Engineer: A leucine in a target loop, with nanobody side chains gathered around it, is the landmark of this site. The target is TnpB, an accessory protein of IS66 family insertion sequences, and the binder is a VHH nanobody.

The target sequence: MEPWIMLFNSFSGLHVYLYRQPTDMRKSFEGLSGIVSSALDANPLSGDVFVFLNKRRDRIKLMLWDRDGFWIFYKRLEKGTFQLPAIDSSMDAVELSYDMLWLMIAGIDSNFIKRRPRYVLKNGTTC

The starting nanobody: EVQLQESGGGLVQAGGSLRLSCAASGSISSIRFMGWYRQAPGKQREVVAVIDLDGEPRYVDSVKGRFTISRDNAKNTVYLQMNSLKPEDTAVYYCNVTLKGPLGKQEWGKGTLVTVSS

Predicted structure:
Amino acid sequence: MEPWIMLFNSFSGLHVYLYRQPTDMRKSFEGLSGIVSSALDANPLSGDVFVFLNKRRDRIKLMLWDRDGFWIFYKRLEKGTFQLPAIDSSMDAVELSYDMLWLMIAGIDSNFIKRRPRYVLKNGTTC
Amino acid sequence: EVQLQESGGGLVQAGGSLRLSCAASGSISSIRFMGWYRQAPGKQREVVAVIDLDGEPRYVDSVKGRFTISRDNAKNTVYLQMNSLKPEDTAVYYCNVTLKGPLGKQEWGKGTLVTVSS
């Protein structure tokens, strides 16, 4: 089995949080843990997956604690940008479903799938 | 709500040891993790160690092998045994809980100062 398939399958039972602010991709374990602790007021050792994008959205890091250490999974697009799902929230972090994360990483426009949350129809809660 | 009371901070020479303790009360059943964070002057608060309900500890690399987190379930108390202390360990140490639920909301103690002199 390909390692990345095993990785993404492991994420299906975990909470995945996208940090909405642009992140400097020079940050590593300590820097990204600092964002989780201070900006998100969250536990970077929880085992949940934290997702970070740079300003150009051509670089992504996923960080989680796994048993005895941190993993950081880092992808750089050689062309194009990651397509963010339509997320109707003003919070600094939003929870992503496993399907939304997979679509974003694979370069599939999640807007093709078209979900109609009730509140999106009536107001500008989309940021 | 969970209330947290830390103790055990103080001044110690480099190479020395201290033991911090933190008693939790209130909504104990809502706790997912107990742990310790620290904040050095002019720096962001950083996680040090956490321990889950099964007693499984998790440490950041900078303290692994020197610090030991443990808990006493009967007293709802978490301990941090700090050995081989270095001047860079000087900080205010905060007891912390991570609650069940989305993003794992956290609650904090008042903090206890640890000063490691060279």

Numbering runs sequentially along each chain rather than by an antibody scheme. How do the two meet?

Analyst: Every structure and binding effect here is a computed prediction, with nothing measured. That leucine is target L45, which lies against binder V47, V50 and R58. Binder R58 also touches target W65 and hydrogen-bonds to the backbone of target L45 and S46. CDR1 meets target S46 and D48, while CDR3 reaches target Y17 and the stretch from D41 to N43. Each round mutates the binder and compares the result with the incumbent, the best design so far.

Engineer: The first round pairs R32D with F33T in CDR1. Does predicted binding go down?

Analyst: Yes, it goes down, and the starting design stays. Binder R32 forms a salt bridge with target D48 and a hydrogen bond to the target S46 backbone, while binder F33 rests on that serine. The variant has no reliable pose. Aspartate would put like charges together and threonine offers less surface than a ring, but either mutation could be responsible.

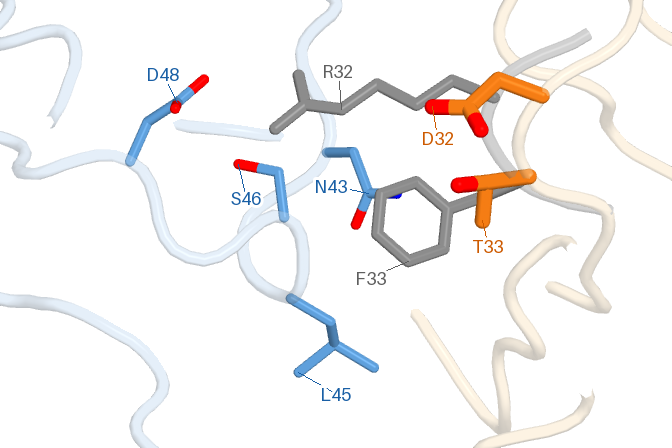
R32D and F33T laid onto the earlier pose near target N43, L45, S46 and D48, with old side chains gray, new ones orange and target residues blue. Dashes in these pictures mark polar contacts in a single prediction; the discussion ignores those that don't recur across predictions.

Engineer: Is G104K predicted to improve on the incumbent?

Analyst: No, it is a step backward. Binder G104, in CDR3, only grazes target D41. Lysine might seem a natural partner for that acid, but no dependable placement emerges. Perhaps the loop needs glycine's backbone freedom; the contacts do not settle it.

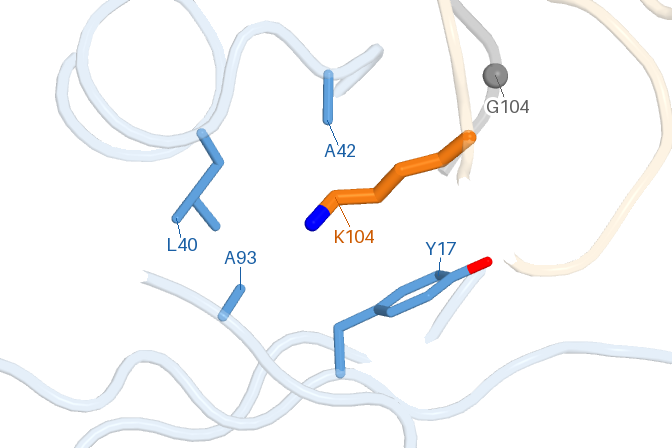
G104K with target Y17, L40, A42 and A93.

Engineer: What outcome would you anticipate from F33I?

Analyst: A large predicted decline. The binder's phenylalanine lies against target S46, and with isoleucine the complex cannot be modelled with confidence. Both side chains are hydrophobic, so I infer that greasiness is not enough, and that a branched chain stands in poorly for a flat ring.

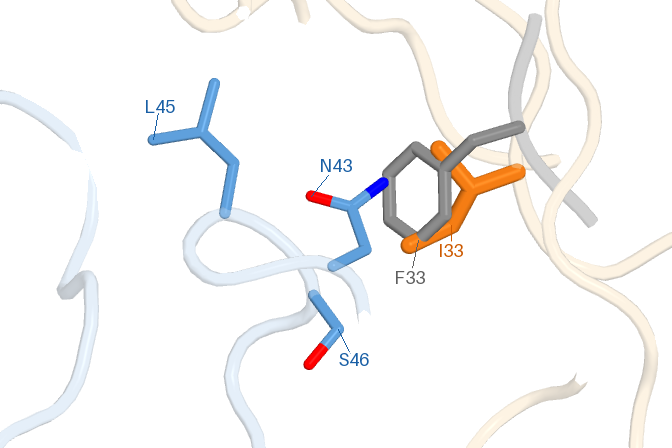
F33I with target N43, L45 and S46.

Engineer: After Q106L in CDR3, does predicted binding fall?

Analyst: No, it rises, and L106 is carried forward. The binder's glutamine hydrogen-bonds to the backbone of target D41 and A42 and leans on the alanine. Leucine gives up those bonds and packs against both residues, while binder W108 gains contact with target D41. Hydrogen bonds at an interface must repay the cost of shedding water, so close nonpolar packing may be the better trade here.

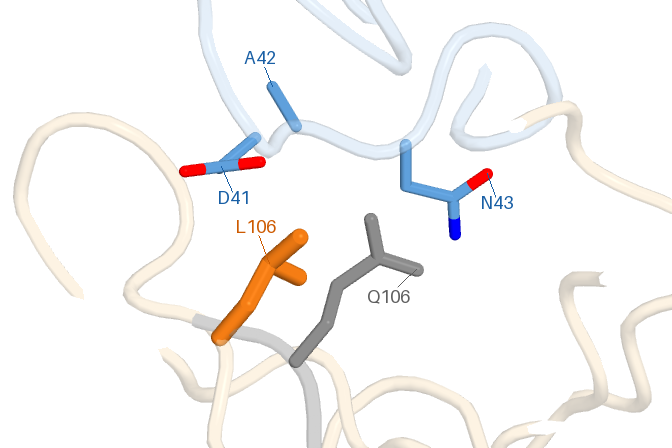
Q106L with target D41, A42 and N43.

Engineer: Is F33Y together with L103N expected to beat the new incumbent?

Analyst: No, it is a big step backward. In the incumbent, binder F33 covers target S46, and binder L103 packs against target Y17 and M91 while its backbone hydrogen-bonds to that tyrosine. The variant's position is uncertain. Asparagine would bring a polar amide to a largely nonpolar patch, and tyrosine adds a hydroxyl to the ring, but this round cannot separate their effects.

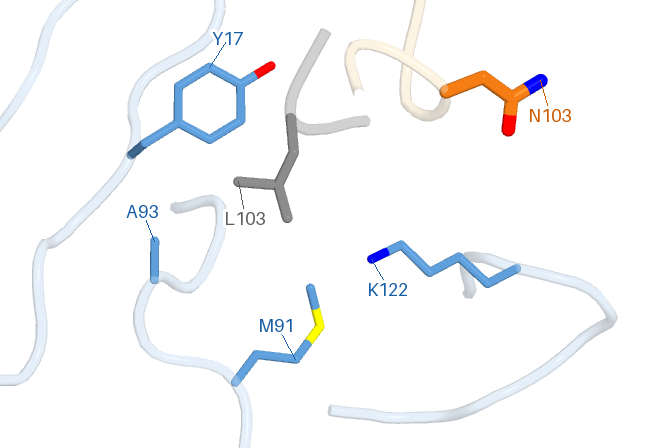
L103N laid onto the earlier pose near target Y17, M91, A93 and K122.

Engineer: What would you expect from F33L?

Analyst: A steep decline in predicted binding. The ring's contact with target S46 has no identifiable replacement, because the model finds no trustworthy pose. Leucine branches farther from the backbone than isoleucine does, so the branch point alone probably does not explain the earlier loss.

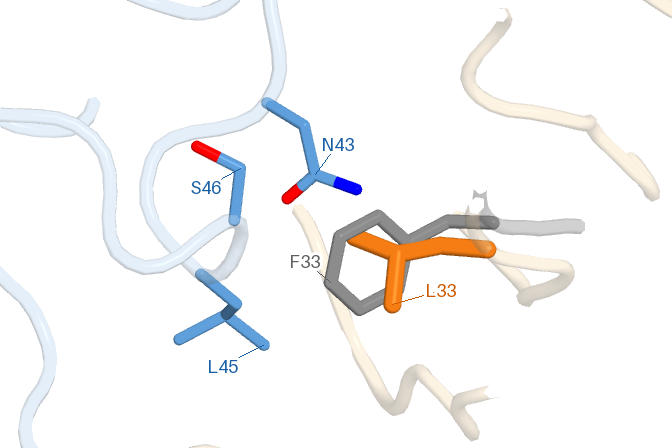
F33L with target N43, L45 and S46.

Engineer: With V50L and L106Y, does modelled binding drop?

Analyst: Yes, sharply, so neither is kept. Binder V50, in CDR2, sits against target L45, and binder L106 against target D41 and A42. Both replacements are larger, and the variant has no clear docking arrangement. Crowding is a plausible reason, though it could arise at either position.

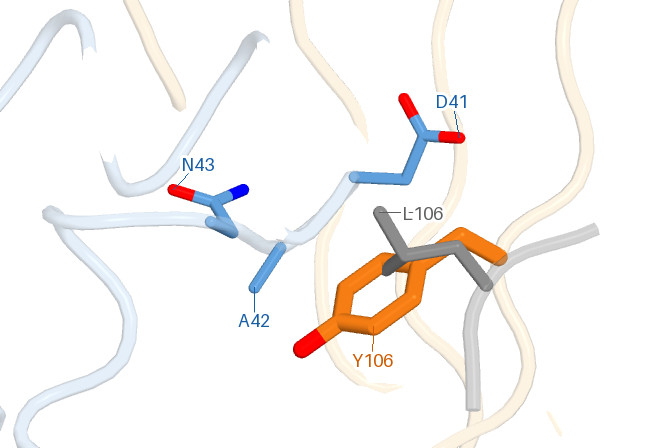
L106Y with target D41, A42 and N43.

Engineer: Is T98R a predicted improvement on the incumbent?

Analyst: No, it is a major step backward. Binder T98, in CDR3, both hydrogen-bonds to target N43 and packs against it. With arginine there is no credible pose. Target D48 is nearby, but I infer that a short polar side chain fits this spot and a long charged one lacks room.

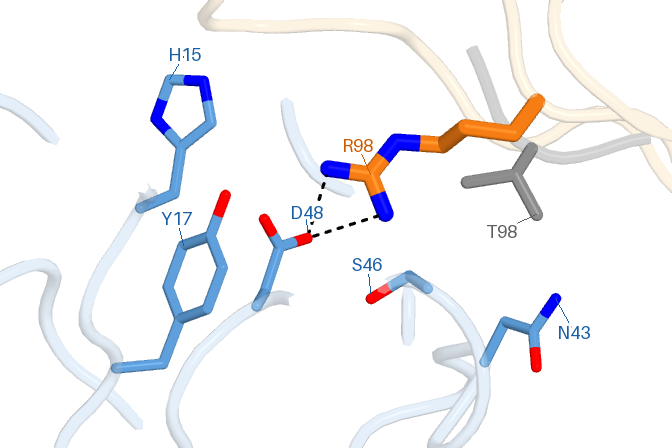
T98R with target H15, Y17, N43, S46 and D48.

Engineer: What do you anticipate from P102Q with L103I, both in CDR3?

Analyst: A predicted improvement, and both join the incumbent. Binder P102 brushes target Y17 and E95, and the glutamine brushes only the tyrosine. At binder position 103, isoleucine keeps the packing on target Y17, loses the backbone hydrogen bond to it, and exchanges target M91 for L40 and A42.

The changes spread further. Binder R45, in the framework, gains a salt bridge with target D41 and a backbone hydrogen bond to target S37, and binder R32 regains its bond to the target S46 backbone. Binder Y37 loses a hydrogen bond to the target A42 backbone, and binder L106 leaves target D41 and A42. This suggests that the whole nanobody settles differently, though neither mutation can be credited alone.

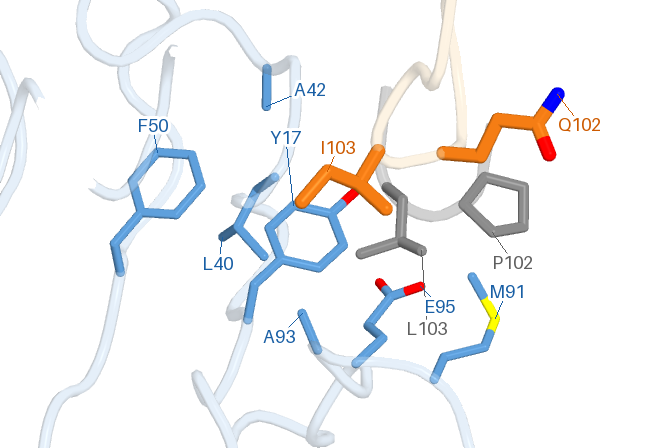
P102Q and L103I with target Y17, L40, A42, F50, M91, A93 and E95.

Engineer: On that background, does F33Y alone lower predicted binding?

Analyst: Yes, by a wide margin. Binder F33 still lies on target S46 in the incumbent, whereas the tyrosine variant cannot be placed reliably. The only addition is a hydroxyl, which may lack space or a hydrogen-bonding partner. An aromatic ring alone appears insufficient.

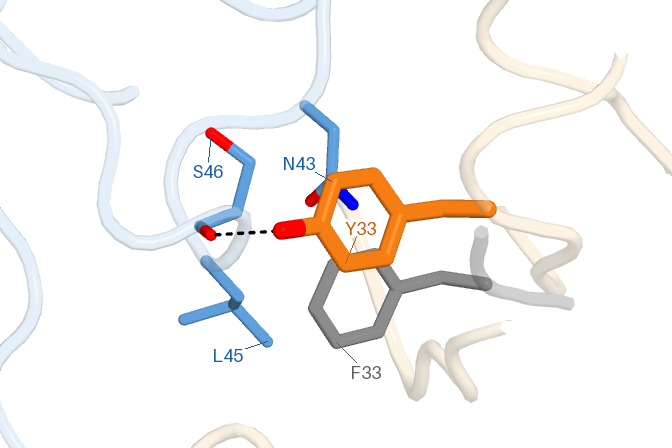
F33Y with target N43, L45 and S46.

Engineer: Is F33H expected to do better than the incumbent?

Analyst: No, it does far worse. Histidine could in principle hydrogen-bond to target S46, where the phenylalanine simply packs, but no convincing pose supports that. Its ring is flat too, so its smaller size or greater polarity may be the difficulty.

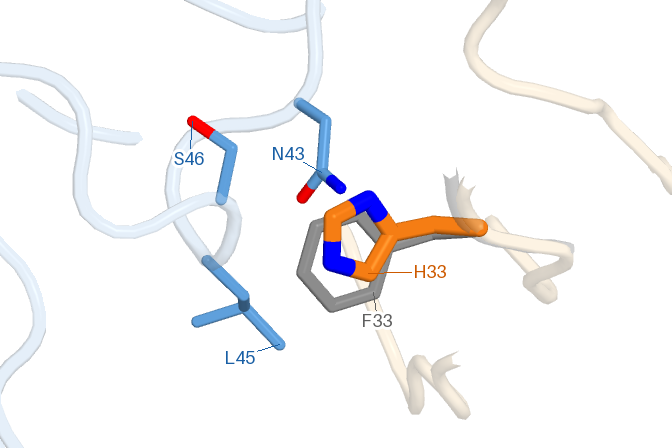
F33H laid onto the earlier pose near target N43, L45 and S46.

Engineer: What would you anticipate from F33L now that CDR3 has changed?

Analyst: Again a large predicted decline. Replacing the ring on target S46 leaves the binding mode unresolved. The same result on two backgrounds suggests that the altered CDR3 does not relieve the need for phenylalanine.

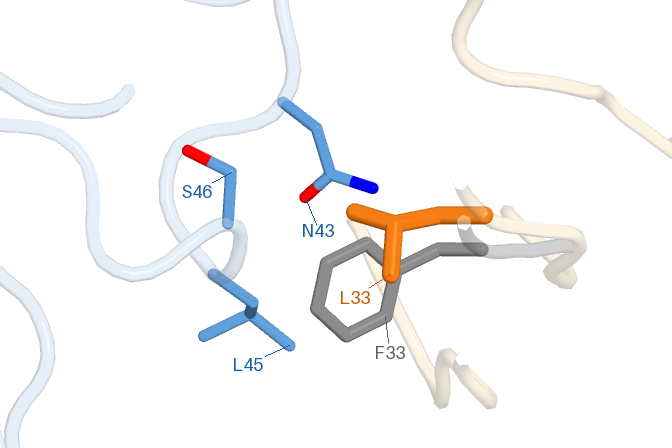
F33L on the updated incumbent, with target N43, L45 and S46.

Engineer: Does F33T by itself reduce predicted binding?

Analyst: Yes, greatly. A small polar side chain replaces the broad face against target S46, and the pose is again in doubt. So threonine is harmful without R32D, at least on this background. What R32D does alone remains unknown.

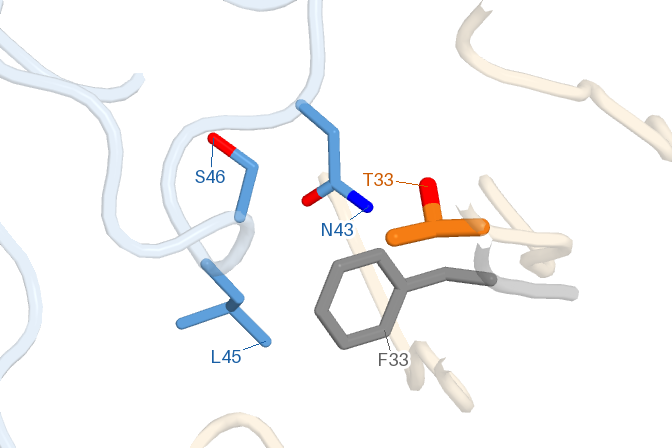
F33T with target N43, L45 and S46.

Engineer: Is F33M with I103L predicted to be an advance on the incumbent?

Analyst: No, it falls far behind. The incumbent has binder F33 on target S46 and binder I103 on target Y17, L40 and A42, while the variant yields no firm arrangement. Leucine at 103 appears in earlier well-placed designs, so I suspect the flexible methionine more. Those designs have proline at 102, however, and neither mutation is isolated here.

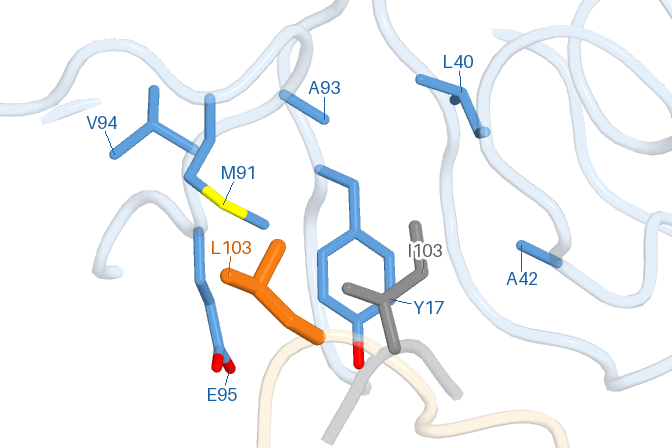
I103L with target Y17, L40, A42, M91, A93, V94 and E95.

Engineer: What outcome would you expect from G101R in CDR3?

Analyst: An improvement in predicted binding, and it is kept. Binder G101 hardly reaches target H15. Arginine packs against target H15 and E95 and forms a salt bridge with the glutamate. Next door, binder Q102 gains packing on target Y17 and A42 and a backbone hydrogen bond to the tyrosine, while binder I103 loses target L40. The arginine probably helps both by reaching an opposite charge and by reseating the loop.

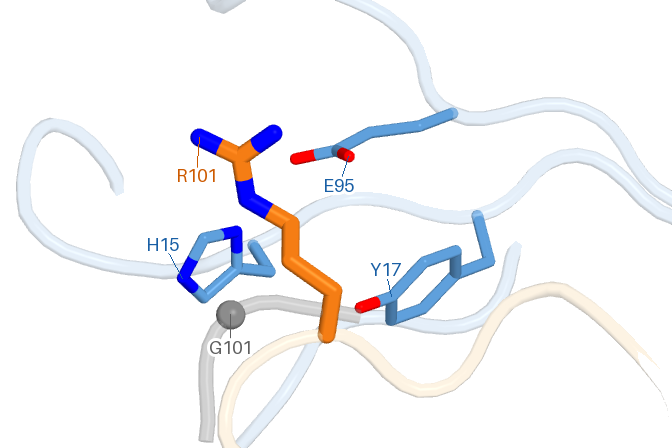
G101R with target H15, Y17 and E95.

Engineer: Which design is best overall?

Analyst: The one carrying G101R, P102Q, L103I and Q106L. It is predicted to bind far better than the start, with a confidently modelled interface.

Its sequence: EVQLQESGGGLVQAGGSLRLSCAASGSISSIRFMGWYRQAPGKQREVVAVIDLDGEPRYVDSVKGRFTISRDNAKNTVYLQMNSLKPEDTAVYYCNVTLKRQIGKLEWGKGTLVTVSS

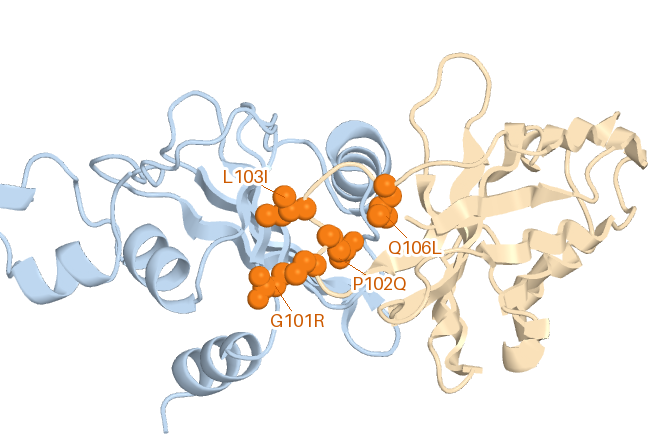
The whole final complex, with the target pale blue, the binder pale orange and the side chains that differ from the start as orange spheres.

Engineer: What does this target want from a binder?

Analyst: The predictions favor a close fit around the target loop from N43 to D48. That means phenylalanine at binder 33 on target S46, a short polar threonine at binder 98 on target N43, and arginine at binder 32 facing target D48. Binder V47, V50 and R58 surround target L45, though none is tested alone.

In CDR3 they favor arginine at 101 for target E95, glutamine at 102 hydrogen-bonding to target Y17, N43, S46 and D48, and hydrophobic isoleucine at 103 against target Y17, M91 and E95. The last two are supported only as a pair. Leucine at binder 106 helps when introduced, but in the final model target D41 is held by binder R45 and W108.

The predictions argue most strongly against replacing binder F33, even with close relatives, and against arginine at 98. Lysine at 104 is also disfavored, as is enlarging 50 and 106 together. Added positive charge is favored only where the model shows it reaching an acidic partner.